The target is subunit B of an NADP-reducing hydrogenase from Bacillota; the sequence shown may be only one domain of it.

Target sequence: MRTLEDLNKLRDKLQAEISIRERKQEITVNVSMGTCGIAAGARETMKTLIEEISSKNIKDIALTQTGCLGACQQEPLVQIQKGGEKVTYINVDQEKARQIVNRHLLEGKVIEQWTKPEE

The binder is a nanobody, a single antibody domain that grips its target mainly through three loops, CDR1, CDR2 and CDR3. Its residues are numbered sequentially along the chain, not by an antibody scheme.

Starting binder sequence: EVQLQASGGGFVQPGGSLRLSCAASGYSVSVFSIGWFRQAPGKEREFVSAINARDPSETYYADSVKGRFTISRDNSKNTVYLQMNSLRAEDTATYYCAPAAYFDGDEPDFFEEYWGQGTQVTVSS

The predicted pose of the binder on its target:
């Protein structure tokens, strides 16, 4: 044991590991980054998600990407999956990405007006 | 601010080994997948390896490095490692780490906006 700071870091790490093991499901955030998505700004959307999730210190989320999901006019698509449920947002620009992080990821509130209807 | 810093490069003879480190600040290595790429002078960037954010057993390697390189993660140090064994002259490059977006069936995409200076690996007799 080298310092009080080292002990505090160990305590915080153990508490985080316990929280992860107690969660039933991790959240996956997936961005459509095929050719249509990239042309519609999906890299900027992904960049905004990376920065917002990091600055808010959000944990227990996995950020991923996919190729084209077949709906070019609705891209960029952002899908939030938790357990067996999936919510897909359409036309997600940088501002929508920030709101999805703050409302859906942090507060658990789906932003219904931006969701893709089931088809 | 998100920043990834690669280190651990050096000069090594063919057949030798090096371990590179990717230390993250402002970024948890367990939230976003991290990957390595490399670039030799006059060549395009080349994917090397990536490790999945939530499942560190889910790893990816370029064919040119399979069996020789191993990617791993230590969450307690917020660091990703690349163990490079059986090094060859063609492995000479500057190595960078960056957040990587993962999707099934394809190589991870990299977000070069977040890497710092790379680390030089030189393999020469």
């Amino acid at each position: 044991m080298r310092t009080l700071e080292d002990l505090n870091k160990l305590r915080d790490k153990l508490q985080a590991e316990i929280s992860i093991r107690e969660r039933k499901q991790e959240i996956t955030v997936n961005v459509s980054m095929g050719t249509c998505g990239i042309a519609a700004g999906a890299r900027e959307t992904m960049k905004t998600l990376i920065e917002e999730i990091s600055s808010k210190n959000i944990k227990d989320i996995a950020l991923t990407q996919t190729g084209c999901l077949g709906a070019c006019q609705q891209e960029p698509l952002v899908q939030i999956q938790k357990g067996g449920e999936k919510v897909t947002y359409i036309n997600v620009d940088q501002e929508k990405a920030r709101q999805i992080v703050n409302r859906h990821l942090l507060e658990g509130k789906v932003i219904e007006q931006w969701t893709k209807p089931e088809e | 601010e998100v920043q990834l810093q690669a280190s651990g490069g050096g000069f090594v003879q063919p057949g030798g080994s090096l371990r590179l480190s990717c230390a993250a600040s402002g970024y948890s290595v367990s939230v976003f997948s991290i990957g390595w790429f490399r670039q030799a002078p006059g060549k395009e960037r080349e994917f090397v390896s990536a490790i999945n954010a939530r499942d560190p057993s889910e790893t990816y390697y370029a064919d040119s490095v399979k069996g020789r390189f191993t990617i791993s993660r230590d969450n307690s140090k917020n660091t990703v490692y690349l163990q490079m064994n059986s090094l060859r002259a063609e492995d000479t490059a500057t190595y960078y780490c960056a957040p990587a977006a993962y999707f099934d069936g394809d190589e991870p995409d990299f977000f070069e906006e977040y890497w710092g200076q790379g680390t030089q690996v030189t393999v020469s007799s």

Every structure and every outcome described here was computed, not measured, and whether any of these designs binds in reality is unknown.

In its modelled pose, the starting design covered a helix of the target (R43, M46, K47, I50, E51, I53, S54) and a neighboring strand (I61 to T66). In CDR1, F32 lay against target I50 and L63, while V31 shared a backbone-to-backbone hydrogen bond with L63. In CDR2, R54 formed a salt bridge with target E26 and rested on A62. CDR3 did most of the remaining work. Its acidic residues D109, E112 and E113 all paired with target R43, and the backbone of F110 also bonded to R43. F111 sat over R43, M46 and I50, Y114 met I50 and E51, and A101 touched Q65. Each step below changed one or more binder residues in the working design, meaning the best design found up to that point.

The first step made the mutations F111->I + E113->T, and predicted affinity was lower. The working design stayed as it was. F111 had covered R43, M46 and I50 on the target helix, and E113 had paired with R43 while resting on K47. The model gave no reliable placement for the variant, so its new contacts cannot be read. A likely factor is charge: threonine has none to offer the basic R43 and K47. The two mutations came together, so their shares of the loss are unknown.

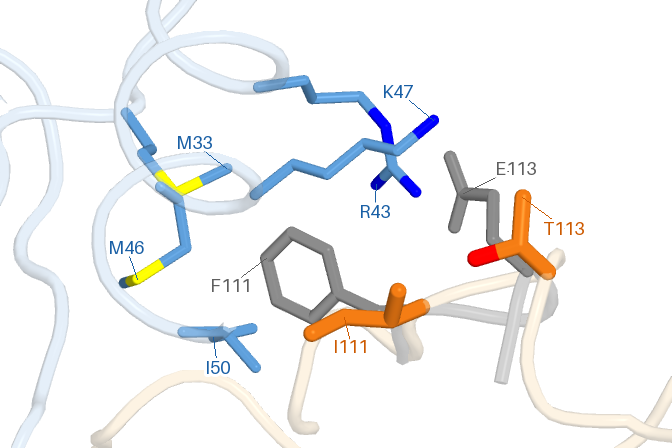
Binder mutations F111->I and E113->T near target residues M33, R43, M46, K47 and I50, with the old side chains in gray, the new ones in orange and the target's residues in blue; the variant is laid onto the earlier design's pose. Throughout, dashed lines are the polar contacts of just the one model drawn; a bond that most other predictions lack is treated as absent in the text.

The next step combined F32->W + P99->A + F111->S, with a large predicted loss of affinity. The working design was kept. F32 had filled a greasy spot between target I50 and L63, P99 had made only marginal contact with I50, and F111 had again been the cover over R43, M46 and I50. No dependable pose emerged for the triple variant. Serine is small and polar, so it probably could not replace the broad nonpolar surface of F111, but the step does not separate that effect from the other two mutations.

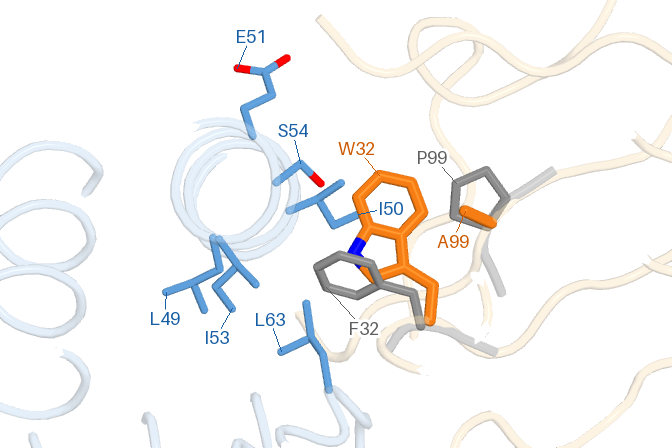
Binder mutations F32->W and P99->A near target residues L49, I50, E51, I53, S54 and L63, with the variant laid onto the earlier design's pose.

A100->L + F110->Y followed, and predicted affinity was essentially unchanged, so the working design was not replaced. Residue 100 had no steady contact with the target before or after. At 110, the hydrogen bond to target R43 came from the binder's backbone, and it survived the swap. That may be why tyrosine was tolerated: the side chain was not making the bond. The binder did shift in its pose, and A101 lost its contact with Q65, with no clear net effect.

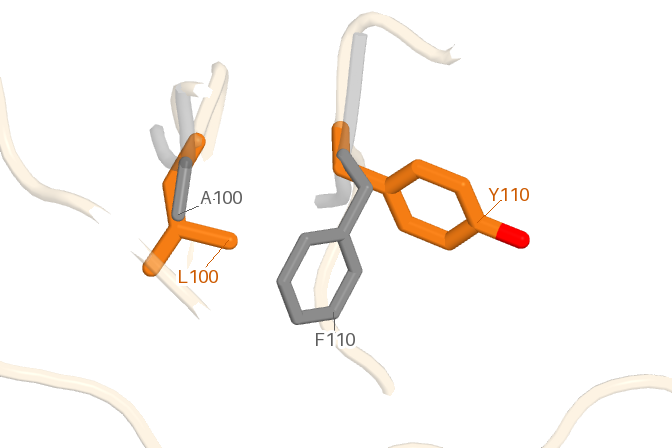
Binder mutations F110->Y and A100->L, with the old binder laid onto the new pose; no target residue lies close enough to be drawn.

The mutations F111->Y + E112->V were predicted to weaken binding, and the working design carried on without them. F111 had lain across R43, M46 and I50, and E112 had held a salt bridge with R43. The variant's placement was too uncertain to show what replaced these contacts. Valine carries no charge, so losing the attraction to R43 is a plausible contributor. Tyrosine keeps the aromatic ring but adds a polar hydroxyl, and its own effect cannot be isolated here.

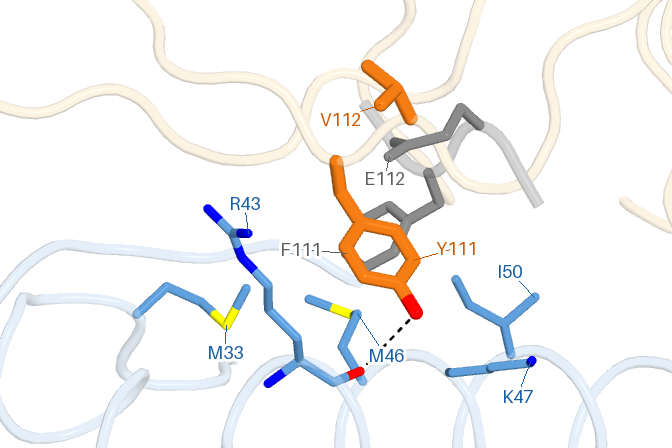
Binder mutations F111->Y and E112->V near target residues M33, R43, M46, K47 and I50.

With V31->L + F103->L, predicted affinity was higher, and this variant became the working design. V31 had offered only its backbone bond to target L63. L31 kept that bond and added side-chain contact with I53, I61 and L63. In CDR3, F103 had only grazed Q65 and G67, whereas L103 settled against Q65, T66 and G67. F32 also gained contact with Q65, and D109 with R43. The longer leucine at 31 probably reached more of the target's nonpolar surface, though the gain belongs to the pair.

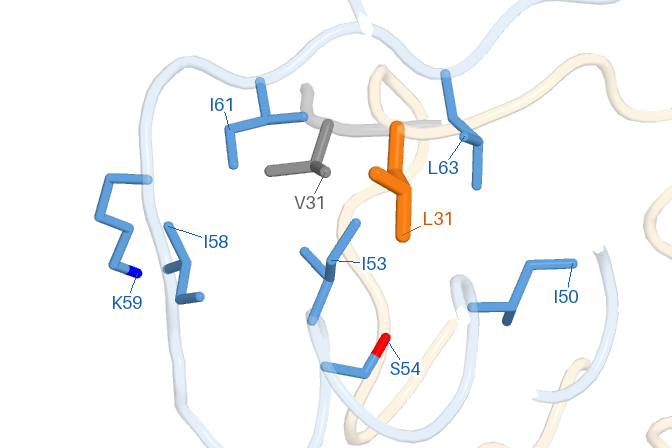
Binder mutation V31->L near target residues I50, I53, S54, I58, K59, I61 and L63.

G26->I + L31->F was tried on this new working design and was predicted to impair binding, so both mutations were dropped. F31 touched I50 but lost the contacts with I53, I61 and L63, along with the backbone bond to L63. Residue 26 stayed at the margin, near S54. The pose moved: S28 gained a hydrogen bond to the backbone of I58 and V29 met I53, while Y27 lost I50 and F32 lost M46 and Q65. The bulkier ring may not have fitted where leucine did, but I26 may have played a part.

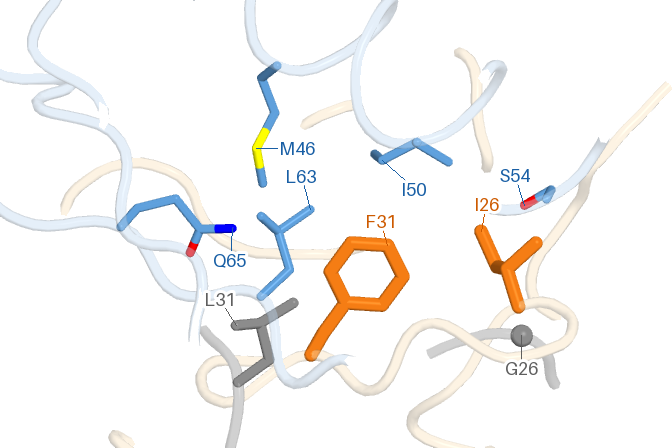
Binder mutations L31->F and G26->I near target residues M46, I50, S54, L63 and Q65, with the old binder laid onto the new pose.

The triple mutation D109->A + F110->K + F111->M brought a large predicted loss, and the working design was retained. D109 had formed a salt bridge with R43, F110 had bonded to R43 through its backbone, and F111 had covered R43, M46 and K47. The model could not place the variant reliably. Removing a negative charge and adding a positive one beside the basic R43 would be expected to hurt, although the change at F111 may also have contributed.

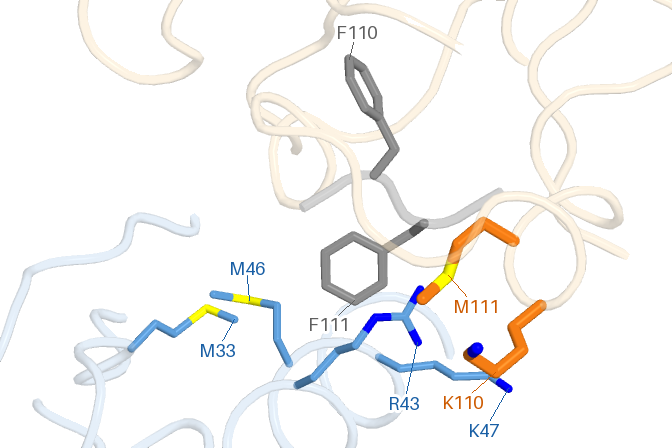
Binder mutations F111->M and F110->K near target residues M33, R43, M46 and K47, with the variant laid onto the earlier design's pose.

R54->L + Y102->I gave a predicted gain, and the pair was carried forward. In the working design R54 rested on A62, and its starting salt bridge with E26 was no longer present. L54 kept A62 and added T64. Residue 102 bonded to Q65 through its backbone both before and after. D109 lost its packing against R43. An uncharged, nonpolar side chain may suit the surface around A62 better than arginine, but the share due to I102 is not known.

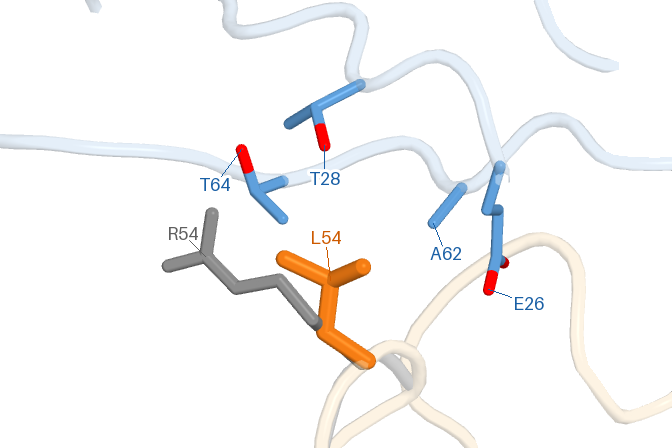
Binder mutation R54->L near target residues E26, T28, A62 and T64.

In the following step, S33->N + I34->T + G105->D were predicted to strengthen binding, and all three entered the working design. S33 had only brushed Q65, while N33 formed a hydrogen bond with it. The polar amide of asparagine is a natural partner for the polar glutamine, which may account for part of the gain. Residues 34 and 105 had no steady target contact in either version, so the contacts do not reveal what they contributed. F32 gave up its contact with Q65.

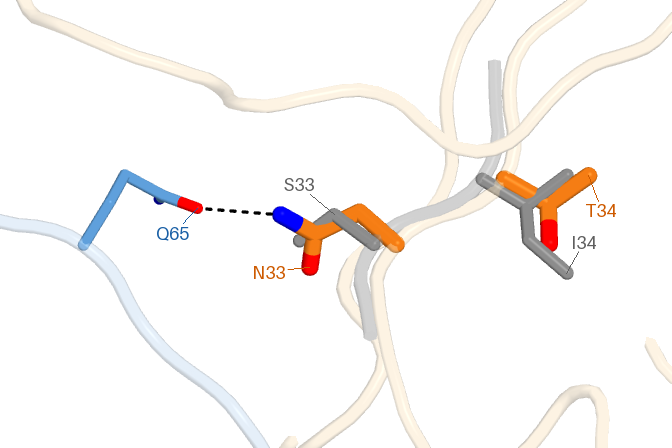
Binder mutations S33->N and I34->T near target residue Q65.

L31->W + F111->L produced a large predicted drop in affinity, and the working design was left alone. L31 had been resting on I53, I61 and L63 with its backbone bonded to L63, and F111 had covered R43, M46 and K47. No trustworthy pose was found for the variant. Tryptophan is much larger than leucine and may have been too bulky for this spot, while L111 gave up an aromatic ring. The step cannot say which change cost more.

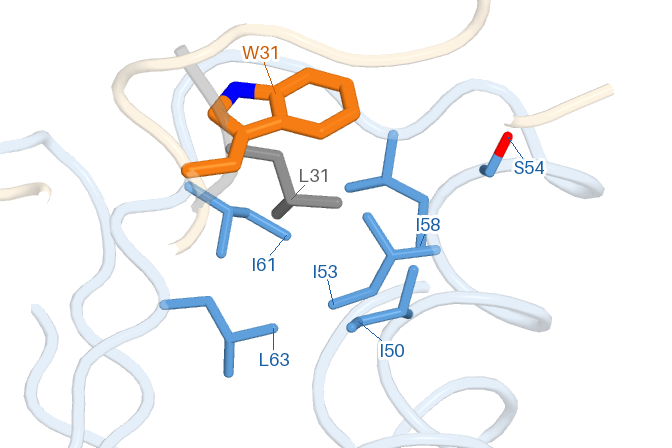
Binder mutation L31->W near target residues I50, I53, S54, I58, I61 and L63.

A101->L was tested alone, and predicted affinity was lower, so alanine stayed. A101 had touched target M33, and L101 touched both M33 and R43. Yet the pose shifted, and L103 lost its contacts with M33, Q65 and T66, while F111 gained I50. The larger side chain probably crowded this part of CDR3 and displaced its neighbor. As a single mutation, it shows that adding a contact at one residue can be a poor bargain overall.

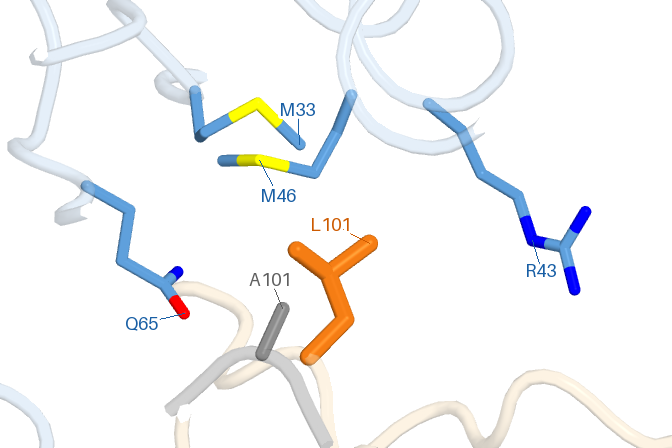
Binder mutation A101->L near target residues M33, R43, M46 and Q65, with the old binder laid onto the new pose.

L31->V + I102->F + L103->I caused a large predicted loss, and none of the three was kept. V31 held I53 and the backbone bond to L63 but lost I61. F102 preserved the backbone bond to Q65. I103 touched only M33, where L103 had also covered Q65 and T66. The whole pose shifted. Shorter reach at 31 may have contributed, as may the altered shape at 103, but the three effects remain tangled.

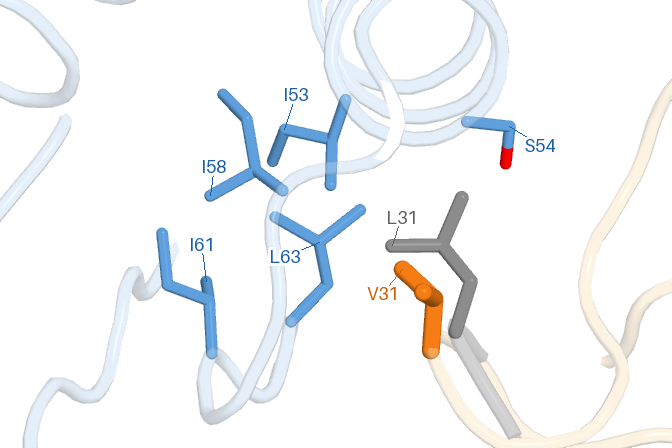
Binder mutation L31->V near target residues I53, S54, I58, I61 and L63, with the old binder laid onto the new pose.

The single mutation A53->V was predicted to improve binding, and it joined the working design. A53, in CDR2, had made no steady contact with the target. V53 came just close enough to graze A62, L63 and T64 on the strand, while L103 lost its contact with M33. A little more nonpolar surface beside the strand is a reasonable explanation, though the new contacts were slight. Because nothing else changed, the predicted gain can be credited to this mutation.

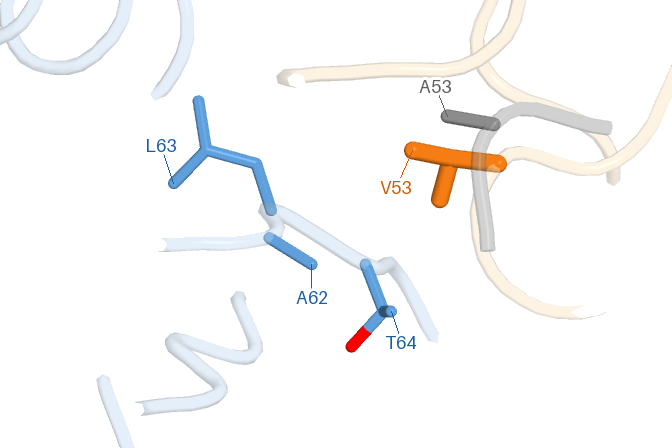
Binder mutation A53->V near target residues A62, L63 and T64.

L31->M + E112->D was predicted to weaken binding, and the working design was unchanged. M31 kept I53, L63 and the backbone bond to L63, and exchanged I61 for I50. At 112 the difference was sharper: E112 had a salt bridge with R43, whereas D112 made only marginal contact with it. Aspartate has the same charge on a shorter side chain, so it may not have reached R43. That makes it a plausible source of the loss, but not a proven one.

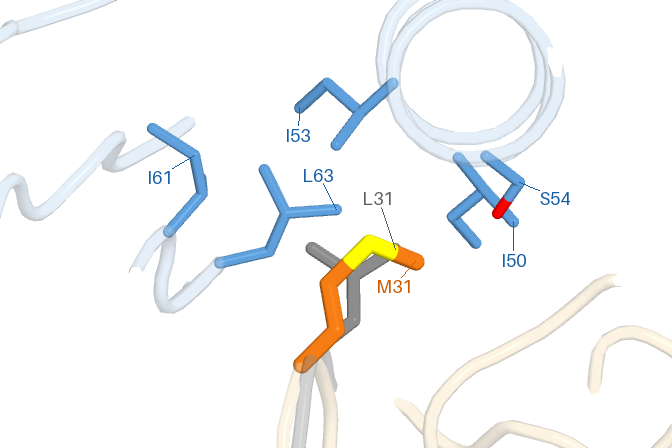
Binder mutation L31->M near target residues I50, I53, S54, I61 and L63.

L31->N + F32->L also lowered predicted affinity, and the working design again stood. N31 kept the backbone bond to L63 and formed hydrogen bonds to the backbone of K59 and I61, but lost its nonpolar packing on I53, I61 and L63. L32 kept I50 and L63 but lost M46 and T64. V2 gained I50, the backbone of G26 bonded to S54, V53 packed against A62, and Y27 lost I50. The new polar bonds apparently did not repay the lost nonpolar contact, though the two mutations cannot be separated.

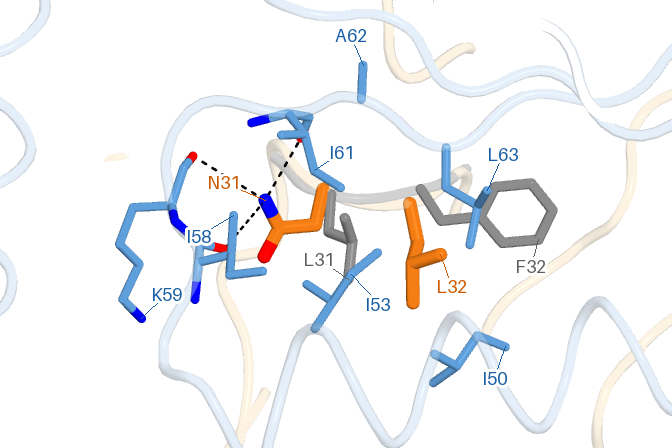
Binder mutations L31->N and F32->L near target residues I50, I53, I58, K59, I61, A62 and L63, with the old binder laid onto the new pose.

The overall best was therefore the working design established by A53->V. It carries V31->L, S33->N, I34->T, A53->V, R54->L, Y102->I, F103->L and G105->D, and its predicted affinity is much higher than that of the starting design.

Final binder sequence: EVQLQASGGGFVQPGGSLRLSCAASGYSVSLFNTGWFRQAPGKEREFVSAINVLDPSETYYADSVKGRFTISRDNSKNTVYLQMNSLRAEDTATYYCAPAAILDDDEPDFFEEYWGQGTQVTVSS

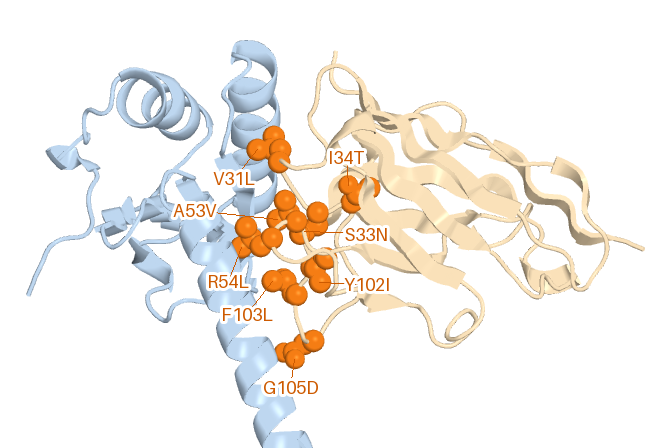
The whole final complex, with the target in pale blue, the binder in pale orange and the side chains that differ from the starting design shown as orange spheres.

What does this target want from a binder? Along the strand and the nearby helix, the predictions favor nonpolar side chains of the right size. At 31, leucine was in every improved design from the point it appeared, while variants with valine, phenylalanine, tryptophan, methionine or asparagine there fell behind, always alongside other mutations. F32 is best kept on present evidence, since the variants with tryptophan or leucine there also lost, again in combination. Leucine at 54 and 103 came in with winning pairs, and valine at 53 helped on its own. Asparagine at 33 offers a polar match for Q65.

Around R43 and K47, the predictions favor negative charge from D109, E112 and E113. Variants that removed one of these charges, or shortened E112 to aspartate, all lost, though never as single mutations. F111 is best left as phenylalanine: isoleucine, serine, tyrosine, methionine and leucine each appeared in a losing variant. At 110 and 102 the target contact comes from the backbone, so the side chain may have more freedom, but not without limit.

The predictions advise against enlarging A101, the one loss pinned to a single mutation. They also caution against judging a mutation by the contacts it adds, because a shift in pose can take away more elsewhere. The benefits of T34, I102 and D105 remain unexplained by their contacts, and would need testing one at a time.